Client: My target is a bacterial FAD-binding PCMH-type domain-containing protein, possibly just one domain: MILPDFKYRKAETVADAIGLYNEFNGKVRYLAGGTDLMPLLRYRLSTPAAVIDLKGIIDLSAVTAQDGWVTIGANVTLFALKQNQTIQDYFPVLYQSLEATACETLQMRGTIGGNLLQDTRCIEYNKSNDWRVARGFCLKMGGKTCNVVPGARVCLSNYCSDNALSLISLSATVRIQGPGGERTIPLEKIFSGKGGKPFALEPGEILTHIRIPMDKSKGAYEKLRVRKSIDYPLVAVAACVKGDHARICVGGIGPAPLVYDLTGLDTDRIVDASRGTYADAKAVRNTTLSPEYRKRMAGVLFRKAVNRALKEEE

My starting design is a 63-residue minibinder: MLSDEEIKKEAEEYAELPIDYMNDDETEFEFDFETSDLRYYTAHMELDPETRKFKAISYKLED

Predicted starting complex, target first:
Amino acid sequence: MILPDFKYRKAETVADAIGLYNEFNGKVRYLAGGTDLMPLLRYRLSTPAAVIDLKGIIDLSAVTAQDGWVTIGANVTLFALKQNQTIQDYFPVLYQSLEATACETLQMRGTIGGNLLQDTRCIEYNKSNDWRVARGFCLKMGGKTCNVVPGARVCLSNYCSDNALSLISLSATVRIQGPGGERTIPLEKIFSGKGGKPFALEPGEILTHIRIPMDKSKGAYEKLRVRKSIDYPLVAVAACVKGDHARICVGGIGPAPLVYDLTGLDTDRIVDASRGTYADAKAVRNTTLSPEYRKRMAGVLFRKAVNRALKEEE
Amino acid sequence: MLSDEEIKKEAEEYAELPIDYMNDDETEFEFDFETSDLRYYTAHMELDPETRKFKAISYKLED
Repeated sequence: MILPDFKYRKAETVADAIGLYNEFNGKVRYLAGGTDLMPLLRYRLSTPAAVIDLKGIIDLSAVTAQDGWVTIGANVTLFALKQNQTIQDYFPVLYQSLEATACETLQMRGTIGGNLLQDTRCIEYNKSNDWRVARGFCLKMGGKTCNVVPGARVCLSNYCSDNALSLISLSATVRIQGPGGERTIPLEKIFSGKGGKPFALEPGEILTHIRIPMDKSKGAYEKLRVRKSIDYPLVAVAACVKGDHARICVGGIGPAPLVYDLTGLDTDRIVDASRGTYADAKAVRNTTLSPEYRKRMAGVLFRKAVNRALKEEE
Repeated sequence: MLSDEEIKKEAEEYAELPIDYMNDDETEFEFDFETSDLRYYTAHMELDPETRKFKAISYKLED
């Protein structure tokens, strides 16, 4: 396969990266771990004038604890996070989702920033270009109709990051820098709910840091165990418990995570809330797992995650 | 508390839901499910070549 013709540039600071973005008139793709970008280039799904490598930006490579916050640079690898003692001690839900993410070899190359900003997946989209041409281009490819749900106006391809669920359950915020300046928002606010354009990021914006309140919490991460298909989104739930409050994040059932806040954690309240995930799920026949099974198991894993988190020792 | 046979029967009924399609060469899988008494299991399923339905061979309680 022949890669598209583009220039490769390294940035040493975030300001340098934004400057390069402007130099190429916004015809740029940022590269961190490269795991998602290289398949897109190989299949001609992305044709930038330049690829800007962010790996040399040292400010993005640290985990620090200061002023009641843990701050994680977007270039920190998943492996380094998993091995970090502060993560293990303070954020068991995040440690568990890191354990559930891909094998260690891929963890050593993948960054937390790249993991959070991974593209959504669908059995009709994640195929070769020849397959998609033969099938007809779907909404995510710029076509006029969804190949899964005739008449659909919004792409429902699935967002699959395990670690986004855990970070949302921990009330994480993200720092974003771009040509228009910087902003810090709750992590869950980066999701558009549209699989065709999964992230509500402005052109040229870079996710630079993740920040987590440095409160010890009880937490559990639950993910489906179906061992026949390795290229499909699995339903997963992250739960973080502080006192009588739980923050729960459900993924693998649509283009954005579902987020729930519960106060009062008796059995009836947990059961009632778990039924809400069934109703809210945007599951369609775009994976090998049936929509009904995925919706049913979202509720089951919700209860399982909350109950397991409640049993943890602080 | 469900018997061994009841748990396997519930796994077999559930197994008709999890997967929309299987390749011809896929003769076994494992999956998670919840029984009617609200207990969580992983079941190991194998295709019966005569009926072409998956049978529960074993299961593990996952608490």

How does it sit?

Consultant: Its first helix sets Tyr14 and Pro18 against target Tyr293, while Asp20 and Tyr21 meet the target loop around Thr288. Its first strand runs alongside target Arg225 and Arg227, and Tyr40, on the second strand, rests on the target helix bearing Val300 and Lys304.

Every structure and binding outcome here comes from computation, not experiment. Residues numbered above 200 are the target's; the rest are the binder's.

Client: With E26K+F31Y+E62R, would binding get stronger?

Consultant: Strand residue Phe31 touches Tyr293. In the binder's loops, Glu26 has no steady partner and Glu62 forms a salt bridge with Arg225. Predicted binding stays about the same, so the starting design remains the parent sequence. Tyr31 adds Val226, Lys26 stays free, and Arg62 loses the bridge and only grazes Lys304. Gains and losses may cancel.

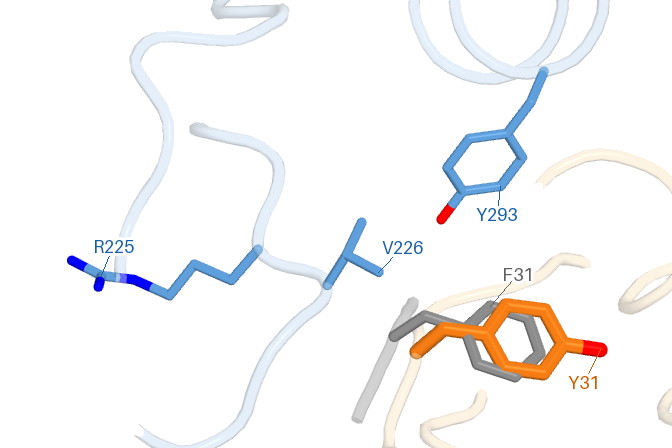
F31Y, with the old side chain in gray, the new in orange, and target Arg225, Val226 and Tyr293 in blue. Only one of the repeated predictions is pictured each time, with dashes for its possible hydrogen bonds; a bond that most other predictions lack is treated as absent in the text.

Client: After Y14W+D32M, does the binder attach better?

Consultant: Tyr14 lies against Tyr293 and Arg296; Asp32, on the first strand, hydrogen-bonds to Arg225's backbone. Yes, the variant is predicted to attach better and becomes the parent sequence. Trp14 also reaches Met297, and Met32 meets Leu224. Burying more nonpolar surface probably helps, though neither mutation can be credited alone.

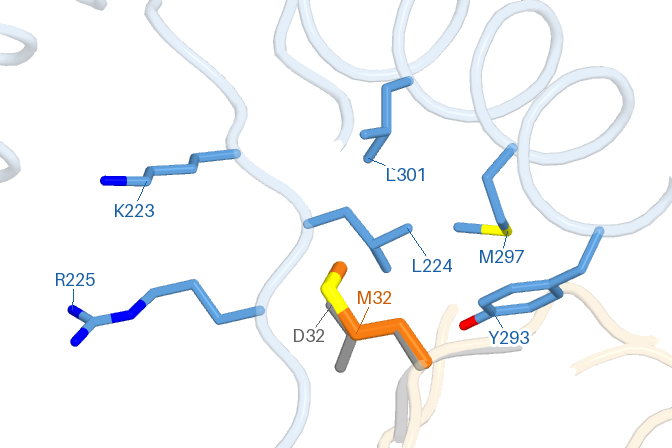
D32M beside target Leu224, Arg225 and Tyr293.

Client: L17F+E34K: keep or toss?

Consultant: Helix residue Leu17 touches Tyr293 and Arg296, and its backbone bonds to Ser290. Strand residue Glu34 touches Val300 and pairs with Arg303. Toss; predicted binding is far worse. No reliable pose emerges, so crowding by phenylalanine and repulsion between lysine and Arg303 are only guesses.

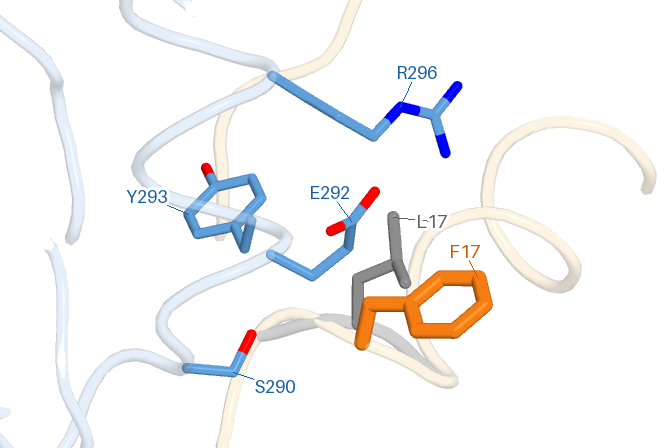
L17F with target Ser290, Glu292, Tyr293 and Arg296.

Client: Would P18I strengthen binding?

Consultant: Pro18 leans on Tyr293. Yes, modelled binding gets stronger, and the mutation stays. Ile18 touches the same tyrosine, while Tyr21 gains Arg285 and Leu289, and Asp20 loses its bridge to Arg285. Replacing rigid proline may let the helix settle better against the target loop.

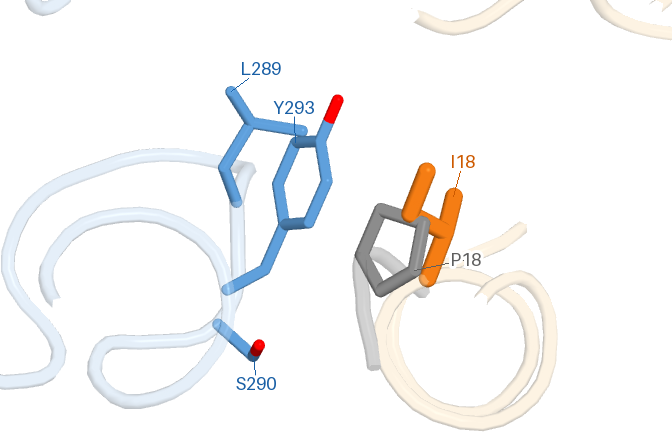
P18I near target Leu289, Ser290 and Tyr293.

Client: Can you say whether F31V attaches better?

Consultant: Phe31 rests its ring against Tyr293. This variant is predicted to attach less well, so phenylalanine stays. Valine still reaches Tyr293, but the backbone bond between Glu30 and Arg227 disappears. The larger side chain may help hold the strand in place.

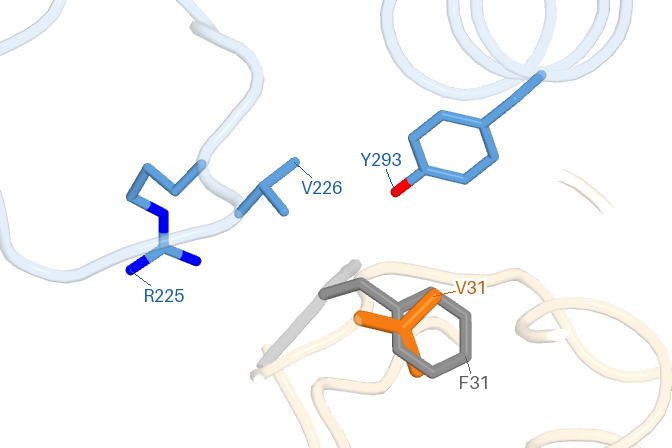
F31V beside target Arg225, Val226 and Tyr293.

Client: Keep or toss Y21L+E30Y+Y40F?

Consultant: Tyr21 covers the loop from Thr288 to Pro291 and hydrogen-bonds to Arg285. Glu30 pairs backbones with Arg227, and Tyr40 touches Val300 and bonds to Lys304's backbone. Toss; computed binding worsens. Tyr30 retains the pairing and Phe40 adds Met297 and Leu301, but positions 21 and 40 lose their hydrogen bonds. Those losses need not be the cause, since the mutations' effects are entangled.

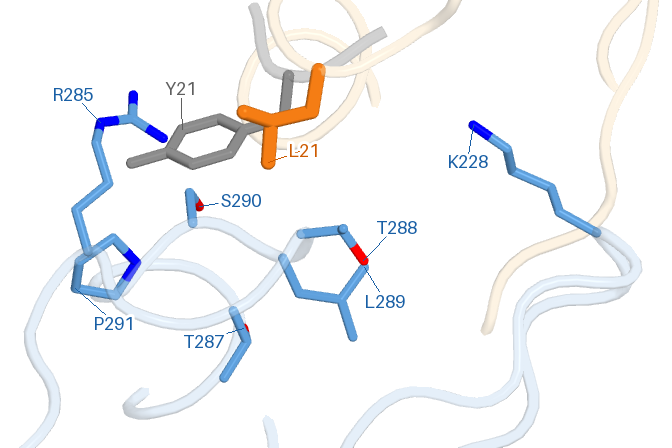
Y21L with target Arg285, Thr288, Leu289 and Ser290.

Client: If the binder carried Y21T+E26V+F31W, would it bind more strongly?

Consultant: Tyr21 spans that same loop, Glu26 now hydrogen-bonds to Ser229, and Phe31 meets Tyr293. No, binding is expected to weaken, so the parent sequence stands. Thr21 bonds to the loop's backbone but covers less of it, Val26 loses the Ser229 bonds, and Trp31 adds Val226. Reduced loop coverage is one possible cause.

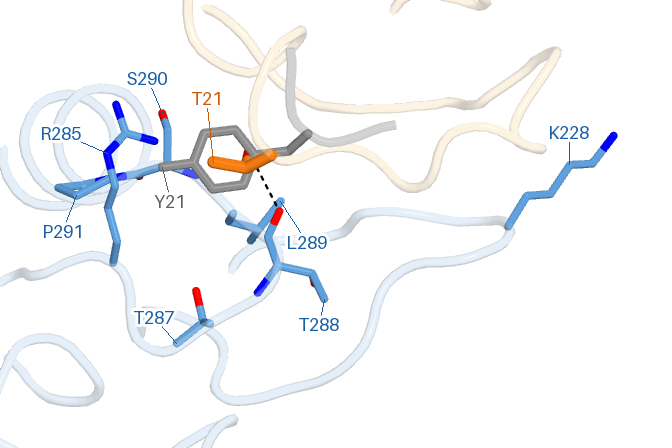
Y21T near target Arg285, Thr288 and Ser290.

Client: Does M32W attach better than the parent sequence?

Consultant: Met32 lies along Leu224 and Arg225, its backbone bonded to Tyr293. No, the prediction is poorer attachment, and methionine stays. Tryptophan keeps those contacts and adds Met297 and Leu301, but Tyr21 no longer rests against Arg285. The bulky ring may shift the binder's seating.

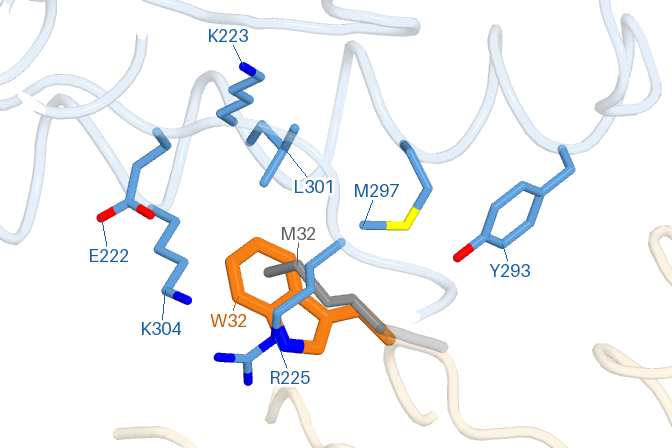
M32W among target Arg225, Tyr293, Met297 and Leu301.

Client: Y40L: keep or toss, binding-wise?

Consultant: Tyr40 touches Val300 and Lys304, bonding to the latter's backbone. Keep; predicted binding improves, and Leu40 joins the parent sequence. It touches only Lys304, so contacts don't explain the gain. Perhaps a smaller side chain fits more easily against this helix.

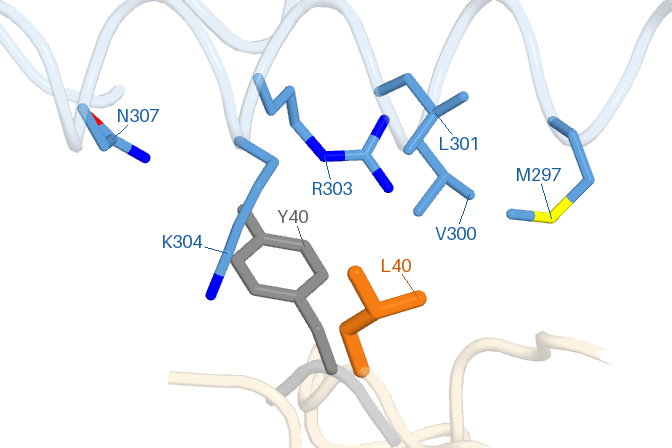
Y40L beside target Met297, Val300 and Lys304.

Client: Would I19V make binding stronger?

Consultant: Ile19, in the helix, has no lasting target contact. No, computed binding is about the same, and the mutation is set aside. Valine makes no contact either, which probably explains it.

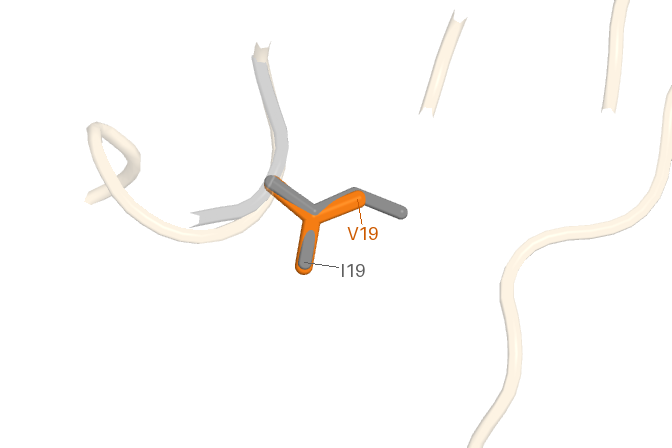
I19V, with no target residue close enough to draw.

Client: Is attachment better after E26L?

Consultant: Glu26 only brushes Lys228 in the current parent sequence. No, modelled attachment is about as before, so glutamate stays. Leucine brushes the same lysine, suggesting that charge matters little here.

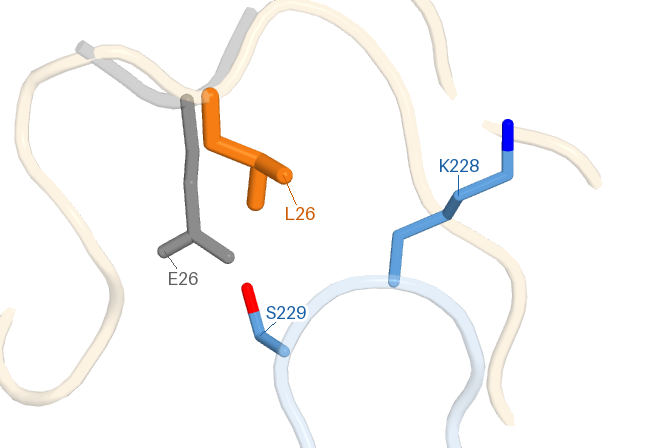
E26L near target Lys228 and Ser229.

Client: Do I keep or toss L40F?

Consultant: Leu40 contacts just Lys304. Toss; predicted binding worsens. Phenylalanine adds Met297 and Val300, yet like tyrosine it trails leucine. An aromatic ring seems to fit less comfortably here, however much it touches.

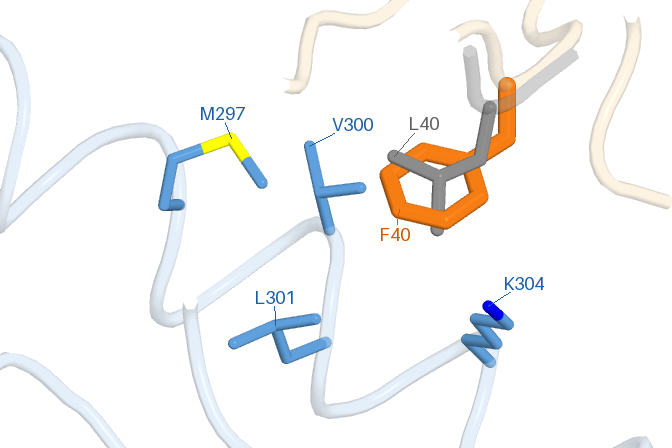
L40F with target Met297, Val300, Leu301 and Lys304.

Client: Would binding strengthen with W14Y+I18P+M32D?

Consultant: Trp14 touches Tyr293, Arg296 and Met297, Ile18 meets Tyr293, and Met32 lines Leu224 and Arg225. No, restoring the starting residues greatly weakens predicted binding, and the variant is dropped. Pro18 and Asp32 make hydrogen bonds to the target backbone, but Tyr14 reaches only Tyr293, and Tyr21 loses Arg285 and Leu289. Those added bonds apparently cannot replace the trio's nonpolar packing.

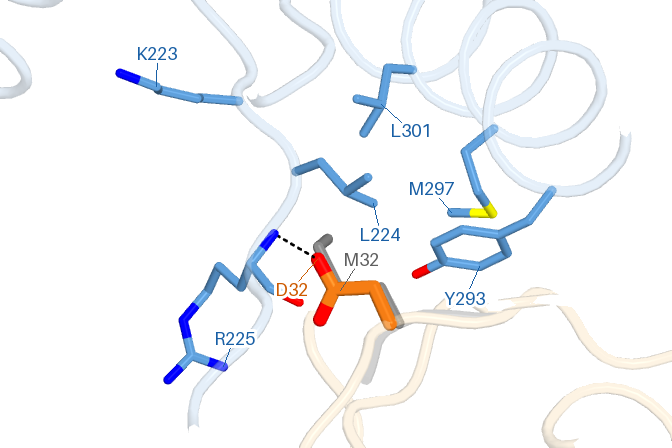
M32D beside target Leu224, Arg225 and Tyr293.

Client: Does the binder attach better with E26R?

Consultant: Glu26 just grazes Lys228. No, attachment is expected to be much as before, leaving the parent sequence unchanged. Arginine finds no steady partner, consistent with a position at the interface's edge.

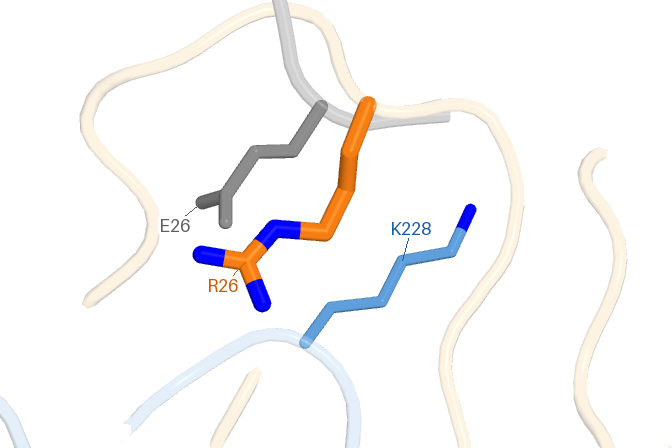
E26R near target Lys228.

Client: I19V+Y21M+L61N: keep or toss?

Consultant: Ile19 and third-strand Leu61 lack steady target contacts; Tyr21 bonds to Arg285 and covers Thr288 through Pro291. Keep; computed binding improves, and all three carry forward. Met21 loses the hydrogen bond and Pro291 but retains the other packing, while Val19 and Asn61 stay off the target. Salt bridges form from Asp20 to Arg285 and from Asp63 to Lys304. Flexible methionine may free Arg285 for Asp20, though no variant isolates it.

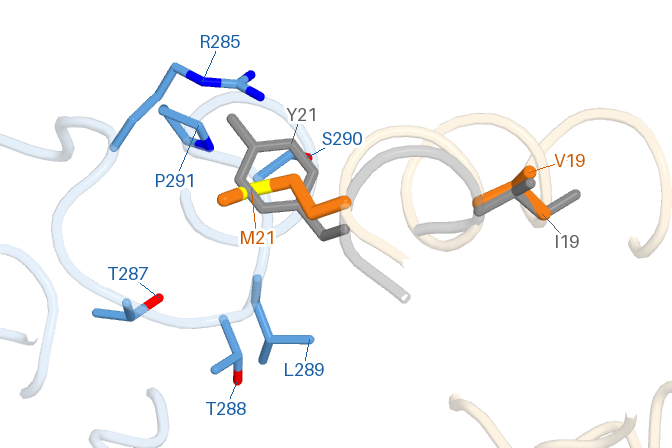
Y21M and I19V, with target Arg285, Thr288, Leu289 and Ser290.

Client: If it carried L17T, would binding get stronger?

Consultant: Leu17 lies against Glu292, Tyr293 and Arg296, its backbone bonded to Ser290. No, predicted binding weakens instead, so leucine stays. Threonine retains only Tyr293 and the backbone bond. It is probably too short to span this patch, and it suits helices less well.

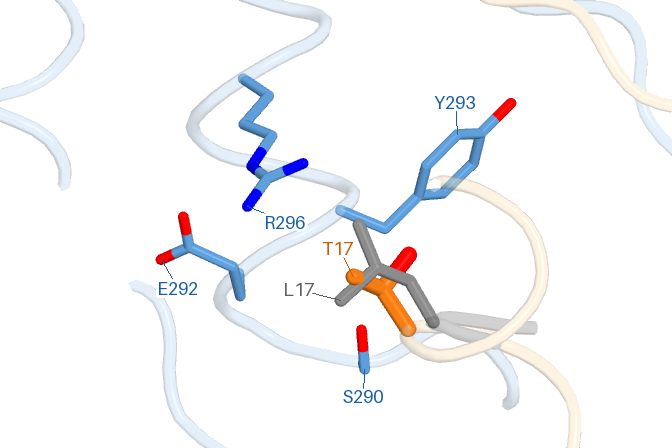
L17T beside target Ser290, Glu292, Tyr293 and Arg296.

Client: Does Y59H improve attachment?

Consultant: Tyr59, on the third strand, has no stable target contact. No, modelled attachment is about as before, and tyrosine stays. Histidine also finds no partner, so the position probably lies outside the interface.

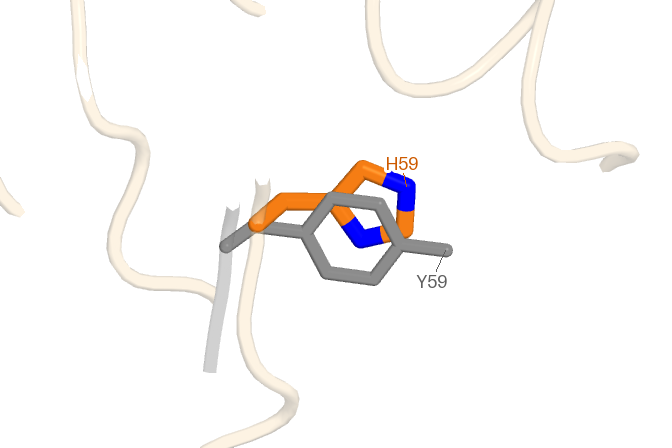
Y59H, with no target residue near enough to show.

Client: Which design comes out best overall?

Consultant: The one carrying Y14W+P18I+I19V+Y21M+D32M+Y40L+L61N, which has a confidently modelled interface and is predicted to bind far better than the start: MLSDEEIKKEAEEWAELIVDMMNDDETEFEFMFETSDLRLYTAHMELDPETRKFKAISYKNED

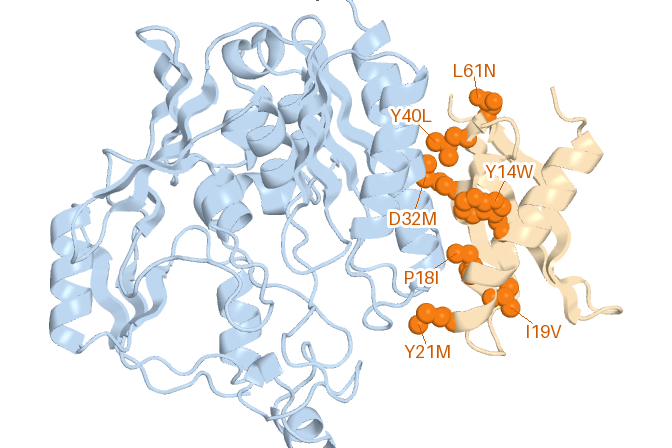
The final complex, with the target pale blue, the binder pale orange, and side chains that differ from the start as orange spheres.

Client: What does this target want from a binder?

Consultant: The predictions favor nonpolar packing around target Tyr293: a large aromatic at binder position 14, leucine at 17, isoleucine at 18 and phenylalanine at 31. They favor designs with flexible methionines at 21, against the Thr288 loop, and at 32, beside Leu224, though both arrive alongside other mutations. At 40, leucine beats either ring tried.

Around that core, Glu30 pairs backbones with Arg227, and acidic Asp20, Glu34, Glu62 and Asp63 meet target Arg285, Arg303, Arg225 and Lys304 respectively. Positions 19, 26 and 59 appear tolerant.

The predictions argue against shrinking 17 or 31, placing tryptophan at 32, combining L17F+E34K, or reverting 14, 18 and 32 together. They favor side chains that fit their sites, even when a bulkier one would touch more of the target.